# Side-chain swaps in a minibinder against a bacterial DUF503 protein

The binder covers a largely nonpolar sheet face on its target, a bacterial DUF503 domain-containing protein. It also reaches the loops beside the sheet, one end of a neighbouring helix and the C-terminal tail.

Target sequence: MSVSFSEEMNAGICRIKLHLSESQSLKDKRRIVKSIISRLRSQYNISIAEVDDQDLWQLITLGIACVSNQNHHVDETLSKVMSFIAKNYPELEIVDQDVEILSAP

Starting binder, 87 residues: MAEEFFEEVEELLSTGKITLKKLKEILKQIKDDQIEQFGEKQAKKAKAVKKMLENPEVSLEELKKKIRKNSVLLIIFMAAVKILAAQ

Here is the predicted structure of the unmutated complex.
Amino acid sequence: MSVSFSEEMNAGICRIKLHLSESQSLKDKRRIVKSIISRLRSQYNISIAEVDDQDLWQLITLGIACVSNQNHHVDETLSKVMSFIAKNYPELEIVDQDVEILSAP
Amino acid sequence: MAEEFFEEVEELLSTGKITLKKLKEILKQIKDDQIEQFGEKQAKKAKAVKKMLENPEVSLEELKKKIRKNSVLLIIFMAAVKILAAQ
Repeated sequence: MSVSFSEEMNAGICRIKLHLSESQSLKDKRRIVKSIISRLRSQYNISIAEVDDQDLWQLITLGIACVSNQNHHVDETLSKVMSFIAKNYPELEIVDQDVEILSAP
Repeated sequence: MAEEFFEEVEELLSTGKITLKKLKEILKQIKDDQIEQFGEKQAKKAKAVKKMLENPEVSLEELKKKIRKNSVLLIIFMAAVKILAAQ
């Protein structure tokens, strides 16, 4: 019976700002944004969208949400997402990140 | 509490910090696999609300009614608001 009491719903949110020093156009930025979003959604069970700075050539602001009934899974997933970006997009600089864990009442 | 959170949402909307249109757009982006992890009964209710968002005339009050009764929707809604408000 202990298993039935361990189910708590949590959400992890991450808001990331990325800088593209080499971007020469909004088209170049949008291609990179599309690539990041598509690959992350494919590999991780997350919701992700560009949430600000859509009209800036060299800044990307992503919002990421991960919902789970296992708190450690949320933290692990968000950590893997950050590592994926750093490893696979070395031309991008992470200039700000904000992580928050929410629990449903 | 859900009601305290809804009061905060209404304040954010009234000040323009978030918009209902943008909030609806983010809610539509939620991946179905995230909902399905919580079991079929709750997931069906959450999916019904997500499908309801395809109608652009859905009001905040209608959303609040559905969200109030579903913990999956509540935490997702909270996440969406927090992401938008963190500007």

Target residues A11, I13, A49, V51, G63, A65, V67 and L102 line the face, with charged R15, D52 and E100 at its rim. Along one side, target R41 and the stretch from Y44 to S47 offer backbone groups for hydrogen bonds. Binder helix 6 lies across the sheet, while helix 3 and the loop before it follow that polar edge.

All structures and outcomes here come from computational prediction, and none has been checked by experiment. Each variant is made from and compared with the incumbent, the best design so far.

## 1. M1S + I26F

Binder M1, at the N-terminus, has no steady target contact, and I26 in helix 2 only grazes target V51. Predicted affinity rises sharply, and the variant becomes the incumbent.

F26 rests on target A49, V51 and A65, while S1 just brushes target P105. Binder I83 and L84 also gain contacts with target I64 and V51, respectively. The ring probably fills space over the small sheet residues that isoleucine leaves open, though neither swap is tested alone.

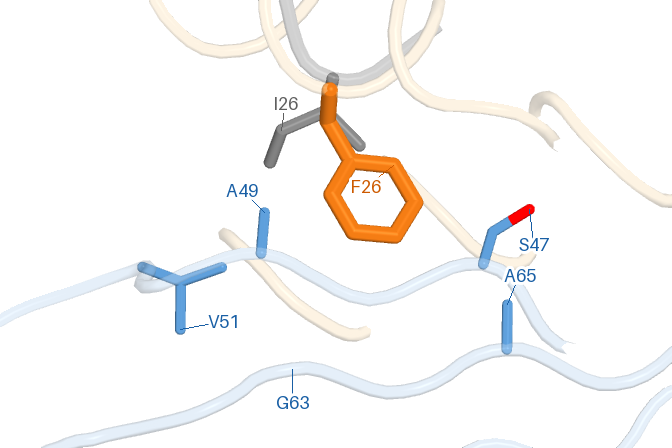
I26F beside target A49, V51 and A65, with the old side chain in gray, the new one in orange and target residues in blue. In every panel, a dashed line is a polar contact in that particular model; the text counts only contacts that most of the models share.

## 2. M78S

M78 in binder helix 6 lies against P105, the target's last residue. The variant ranks worse, so methionine stays.

S78 still meets the proline, as binder F5 now does, but binder I83 loses target I64. A short polar side chain likely covers the proline ring less well than methionine.

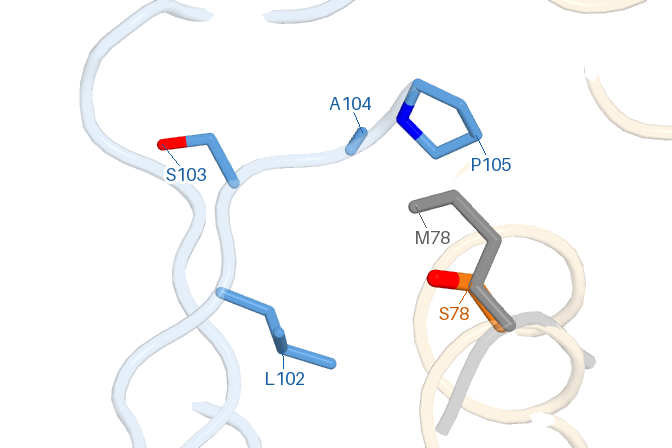
M78S and the target's tail, L102 to P105.

## 3. Q37I

Binder Q37, in helix 3, hydrogen-bonds to the backbone of target V67. Isoleucine brings a predicted loss and is not kept.

The binder adopts a different pose, with I37 against target I13, C14, D98, V99 and E100 and its backbone bonded to target R15. Isoleucine cannot make the amide's hydrogen bond, which may help hold the original arrangement.

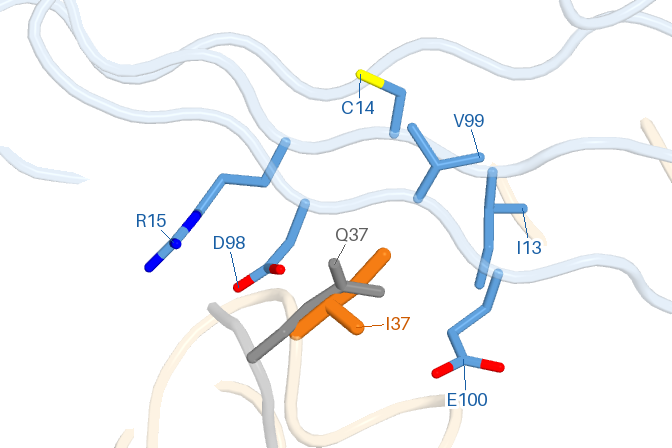
Q37I, with the old binder laid onto the new pose, near target I13 to R15 and D98 to E100.

## 4. A86Q

A86, in the binder's closing loop, touches target R15 and bonds to it through its own backbone. Predicted affinity is essentially unchanged, and the incumbent stands.

Q86 makes the same contacts. A backbone bond needs no particular side chain, which may be why the extra length adds nothing.

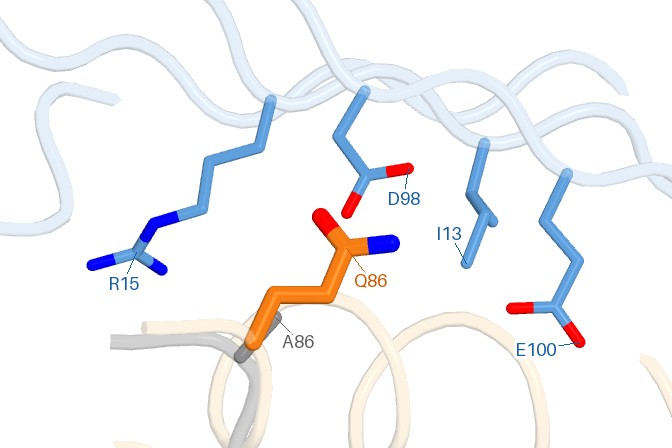
A86Q with target I13, R15, D98 and E100.

## 5. Q29M + I76V

The backbone of binder Q29, in helix 2, bonds to target R41, and I76 in helix 6 sits against target V67. The pair ranks about level with the incumbent and is not carried forward.

M29 keeps the backbone bond and adds contact with target A49, whereas the shorter V76 scarcely reaches target V67. A small gain may offset a small loss, or both swaps may be neutral.

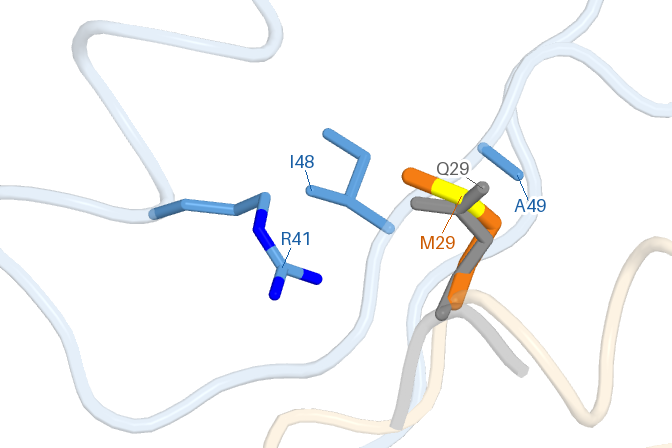
Q29M near target R41, I48 and A49.

## 6. Q34D + F38A

Both positions belong to binder helix 3. Q34 lies along target N45 and I46 and hydrogen-bonds with N45, S47 and V67, while F38 covers target M9, V67, S68 and N69. Together the swaps are predicted to weaken binding, and both are dropped.

D34 touches target N45 and V67 but makes none of those bonds, and A38 retains only target M9. Lost hydrogen bonds and lost aromatic packing are both plausible causes, and their shares cannot be separated.

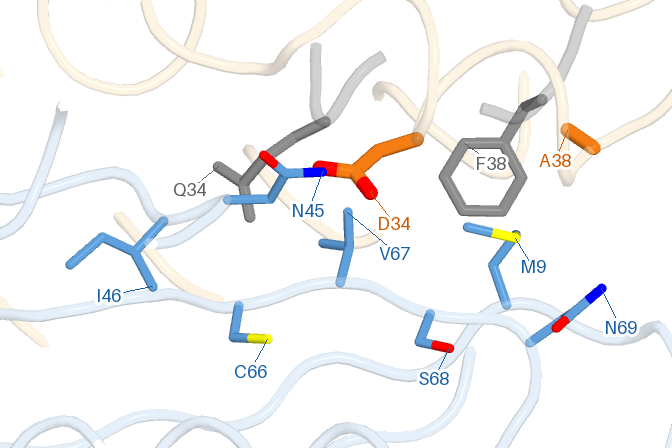
Q34D + F38A with target M9, N45, I46 and C66 to N69.

## 7. I75E

I75 in binder helix 6 nestles among target M9, N10, A11, S103 and A104. Predicted affinity falls, leaving the incumbent in place.

E75 reaches only target M9 and A11, and its binder neighbour L74 loses target P105. Partly burying a carboxylate on this mostly nonpolar patch probably costs hydration without supplying a charged partner.

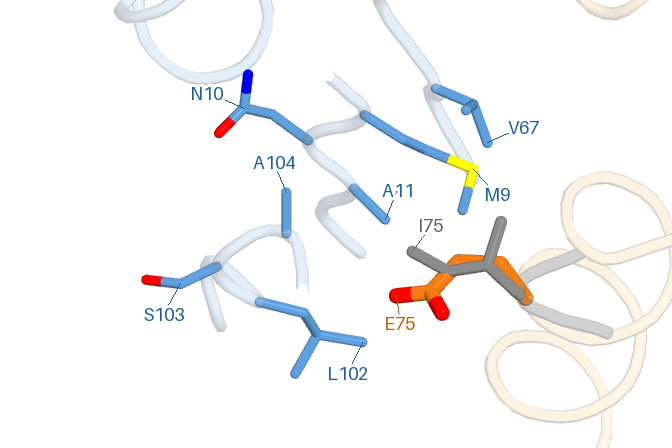
I75E among target M9 to A11, V67 and L102 to A104.

## 8. Q37L

Leucine replaces the helix 3 glutamine that bonds to the backbone of target V67. The predicted loss is large, and Q37 remains.

L37 makes only glancing contact with target N45 and V67. As with isoleucine, nonpolar bulk seems a poor substitute for an amide that can pair with the target's backbone.

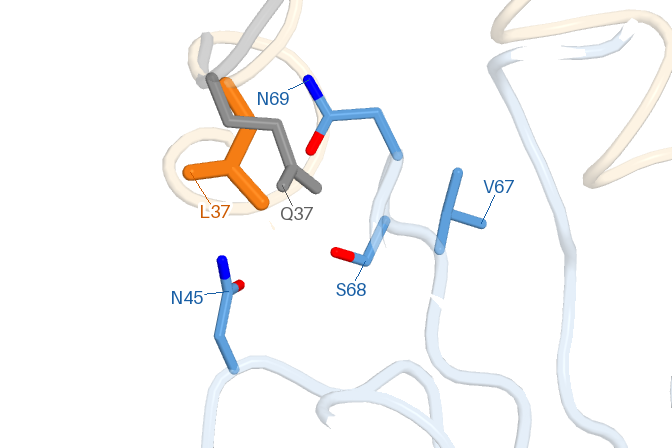
Q37L beside target N45, V67, S68 and N69.

## 9. D33Y

Binder D33, early in helix 3, uses its backbone to bond with target N45. With tyrosine the design ranks worse and is set aside.

Y33 leans on target N45, and the hydrogen bond is gone. The bulky ring may hinder a close polar fit to this loop.

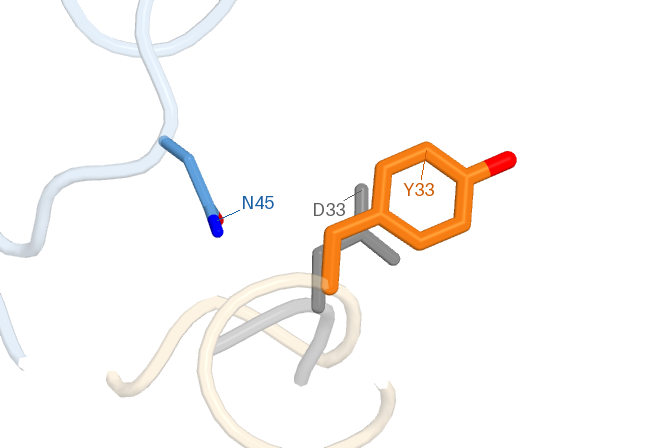
D33Y next to target N45.

## 10. Q87K

Q87, the binder's last residue, rests against target D52. The ranking hardly moves, so the incumbent is retained.

K87 forms no salt bridge with that aspartate and merely skims target R15 and K17. A chain end is often mobile, which could explain why its charge matters little.

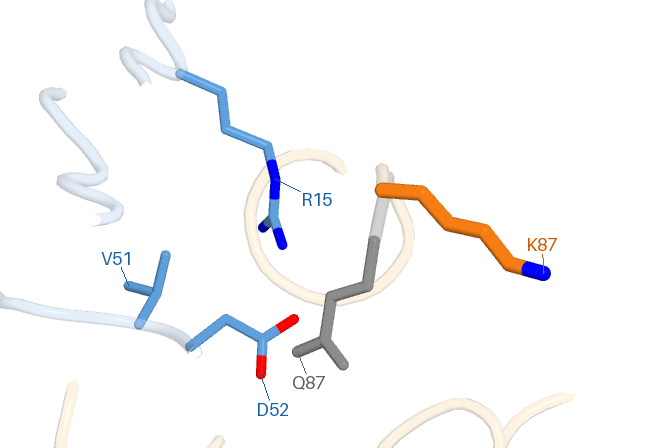
Q87K with target R15, V51 and D52.

## 11. D33T

Threonine takes the place of the helix 3 aspartate whose backbone bonds to target N45. The result is a predicted gain, and D33T joins M1S + I26F in the incumbent.

T33 bonds to target N45 through its side chain. Nearby, binder Q29 gains contact with target A49, and binder Q34 bonds to the backbone of target S47. A compact, neutral hydroxyl appears to suit this edge better than either a carboxylate or a large ring.

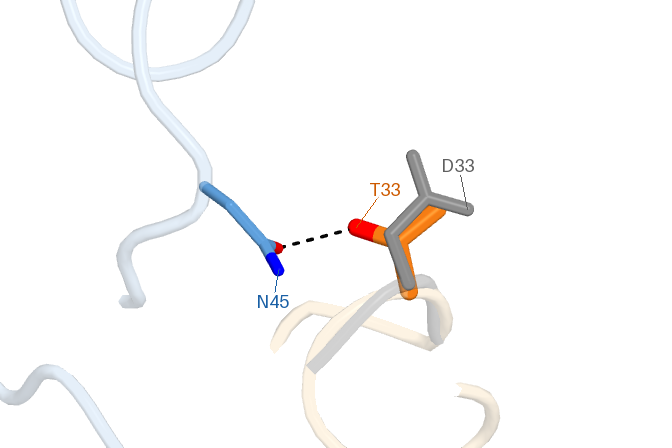
D33T next to target N45.

## 12. Q37L + I83A

Binder Q37 bonds to the backbone of target V67. I83, in helix 6, sits on target I13, V51, G63, I64 and A65, with a backbone bond to target R15. Predicted affinity falls steeply, and neither swap is kept.

A83 retains only target G63. L37 touches target S68 and makes a backbone bond to N69 but loses the V67 bond, while binder F26 shifts from target V51 toward S47 and I48. Q37L alone already causes a large predicted loss, so the cost of I83A is uncertain.

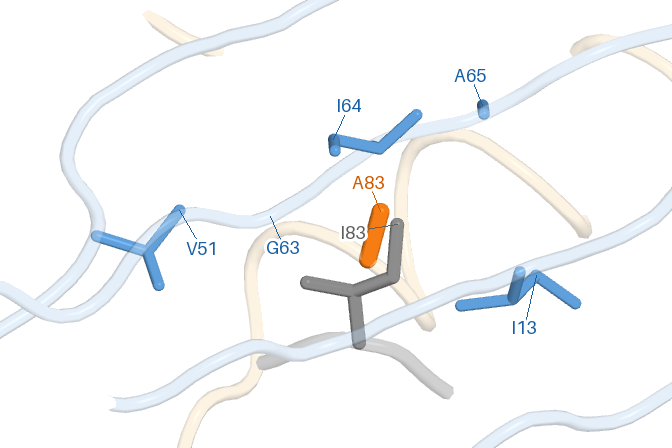
I83A over target I13, V51 and G63 to A65.

## 13. I83G

This swap removes the binder side chain that spans the sheet from target I13 to V51. The variant ranks far worse, and I83 stays.

The prediction gives no reliable placement of the binder, so new contacts cannot be read. Glycine probably both removes a hydrophobic anchor and destabilizes the end of helix 6.

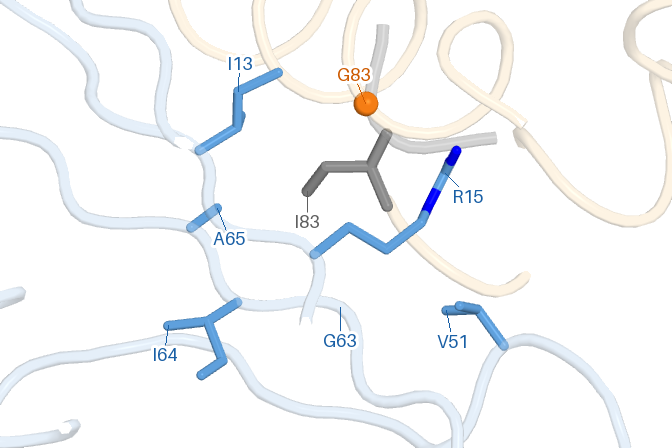
I83G with target I13, R15, V51 and G63 to A65.

## 14. I75V

Binder I75, between target M9 to A11 and the tail residues S103 and A104, is shortened by one carbon. Predicted affinity holds about steady, and the incumbent continues.

V75 keeps target M9 and A104 but gives up the others. Set against the glutamate result, this suggests that nonpolar character matters more here than reaching every neighbour.

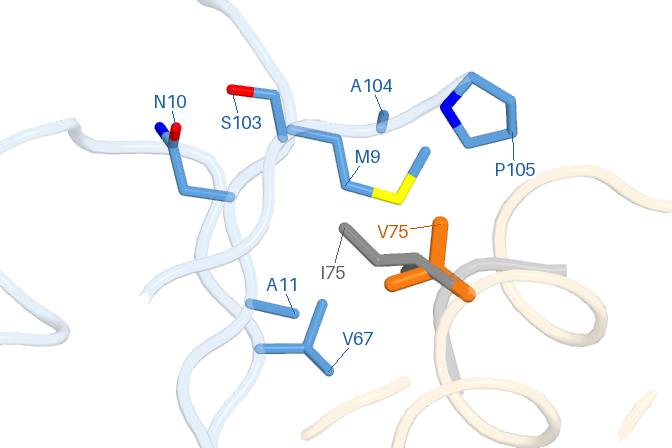
I75V among target M9 to A11, V67 and S103 to P105.

## 15. I75M

The same isoleucine, on the same patch beside the target's tail, becomes a longer, unbranched methionine. There is no clear predicted gain or loss, and I75 is retained.

M75 contacts target M9, A11, S103 and A104. The patch seems to accept several hydrophobic shapes about equally.

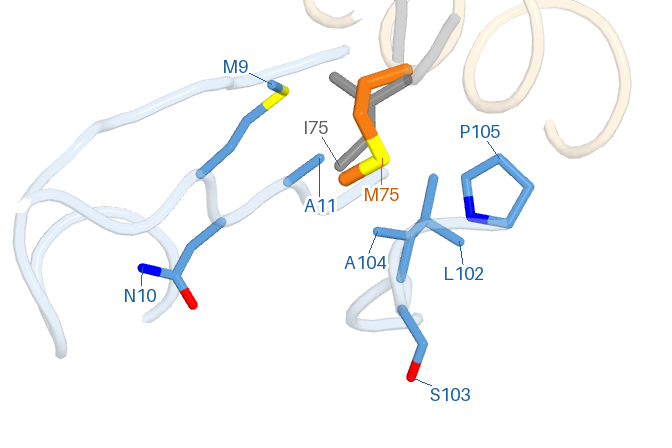
I75M among target M9 to A11 and L102 to P105.

## 16. K31G

K31, in the binder loop between helices 2 and 3, hydrogen-bonds to the backbone of target R41 and Y44. It also lies against target I46 and bonds through its own backbone to target S47. Glycine is predicted to weaken binding greatly and is discarded.

G31 has only a faint contact with target S47, and binder Q29 and Q34 lose their bonds to target R41 and A65, respectively. The lysine amine likely caps exposed carbonyls at the end of the target helix. Glycine removes that link and may also loosen the loop.

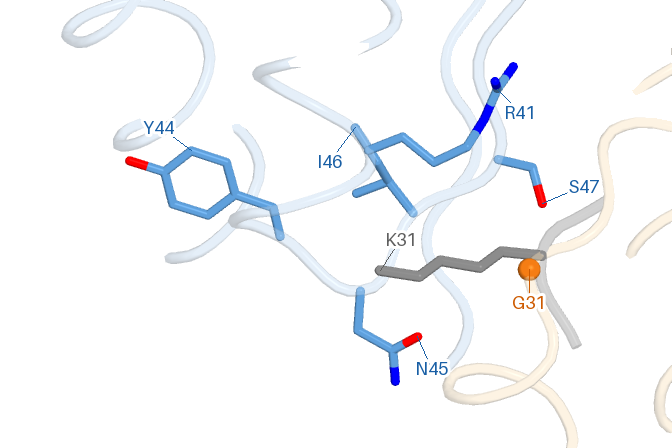
K31G beside target R41 and Y44 to S47.

## 17. S1N + V58A

Both are binder loop positions: S1 grazes target P105, and V58 has no lasting target contact. The variant ties roughly with the incumbent, which stays.

N1 is just as marginal, and A58 remains off the interface, consistent with neither position contributing much.

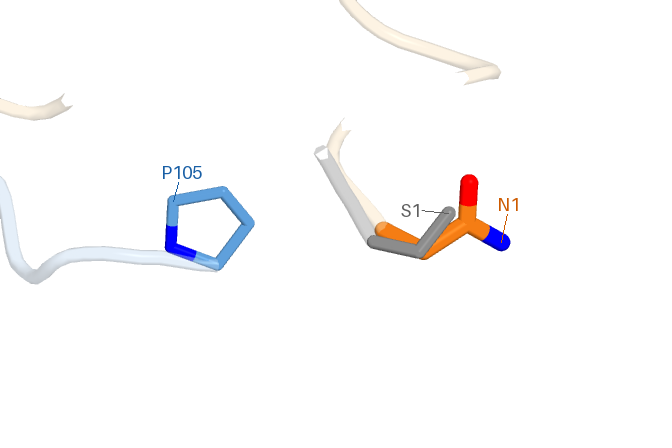
S1N near target P105.

## 18. S71M + A79I

In binder helix 6, S71 lightly touches target M9, and A79 sits just above target A11, I13, A65 and L102. A large predicted loss follows, and the incumbent is unchanged.

M71 now presses on target F5 and M9, and I79 on target A11, I13 and A65. However, binder I75 loses target N10 and A11, and binder F26 loses target G63. Isoleucine may prop the helix away from the sheet, although M71 could also be responsible. Added contacts at one position can come at its neighbours' expense.

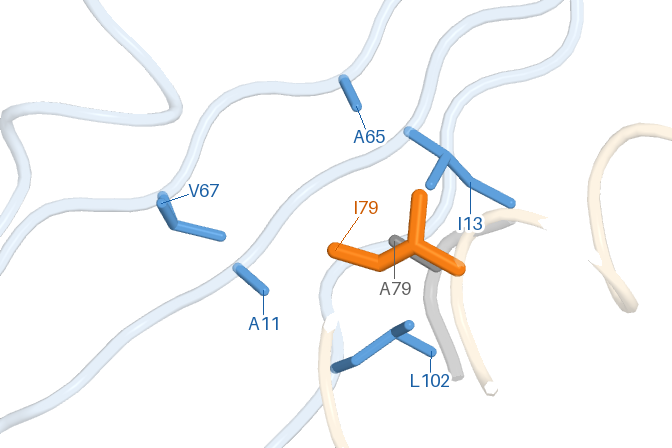
A79I over target A11, I13, A65, V67 and L102.

## 19. I76L

In the incumbent, I76 of helix 6 only brushes target V67. Leucine is predicted to strengthen binding, and this variant takes over as the incumbent.

L76 settles against target V67. The backbones of binder T33 and Q37 gain bonds to target N45 and N69, respectively, while binder I75 loses target N10 and S103. Leucine branches farther from the backbone than isoleucine or valine, which probably gives it a better reach to this spot.

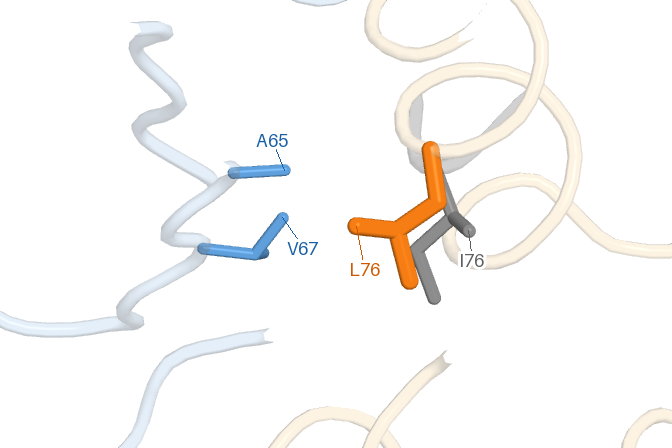
I76L beside target A65 and V67.

## The best design

The last incumbent carries M1S + I26F + D33T + I76L. It ranks far better than the start, and its interface is predicted with confidence.

Final binder sequence: SAEEFFEEVEELLSTGKITLKKLKEFLKQIKDTQIEQFGEKQAKKAKAVKKMLENPEVSLEELKKKIRKNSVLLILFMAAVKILAAQ

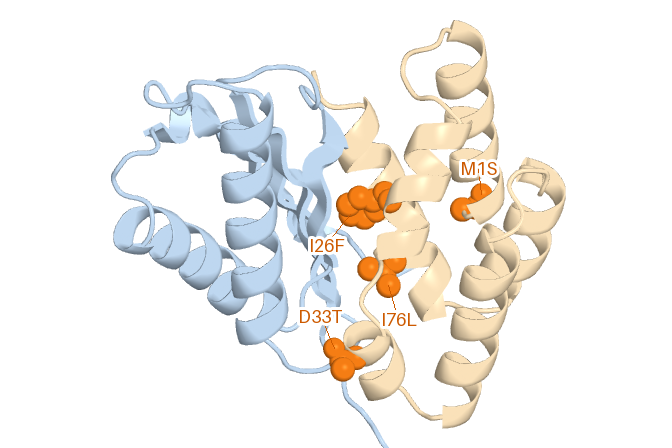
The whole final complex, with the target in pale blue, the binder in pale orange and side chains that differ from the start as orange spheres.

## What this target wants from a binder

Over the sheet, the predictions favor hydrophobic side chains sized to the available space. These are isoleucine at binder position 83 over target I13, V51 and G63, leucine at 76 against target V67, and probably an aromatic ring at 26 over target A49, V51 and A65. Binder position 75 accepts isoleucine, valine or methionine, and 78 prefers methionine to serine.

Along the polar edge, they favor hydrogen bonds, many to the target's backbone: lysine at binder position 31, threonine at 33 and glutamine at 37. Binder Q34 and F38 also look worth keeping, though they are tested only together.

The predictions disfavor glycine at binder positions 31 and 83, aliphatic residues at 37, tyrosine at 33, a negative charge at 75, and enlarging 71 and 79 together. The swaps tried at binder positions 58, 86 and 87 make little predicted difference, so these appear the safest places to vary.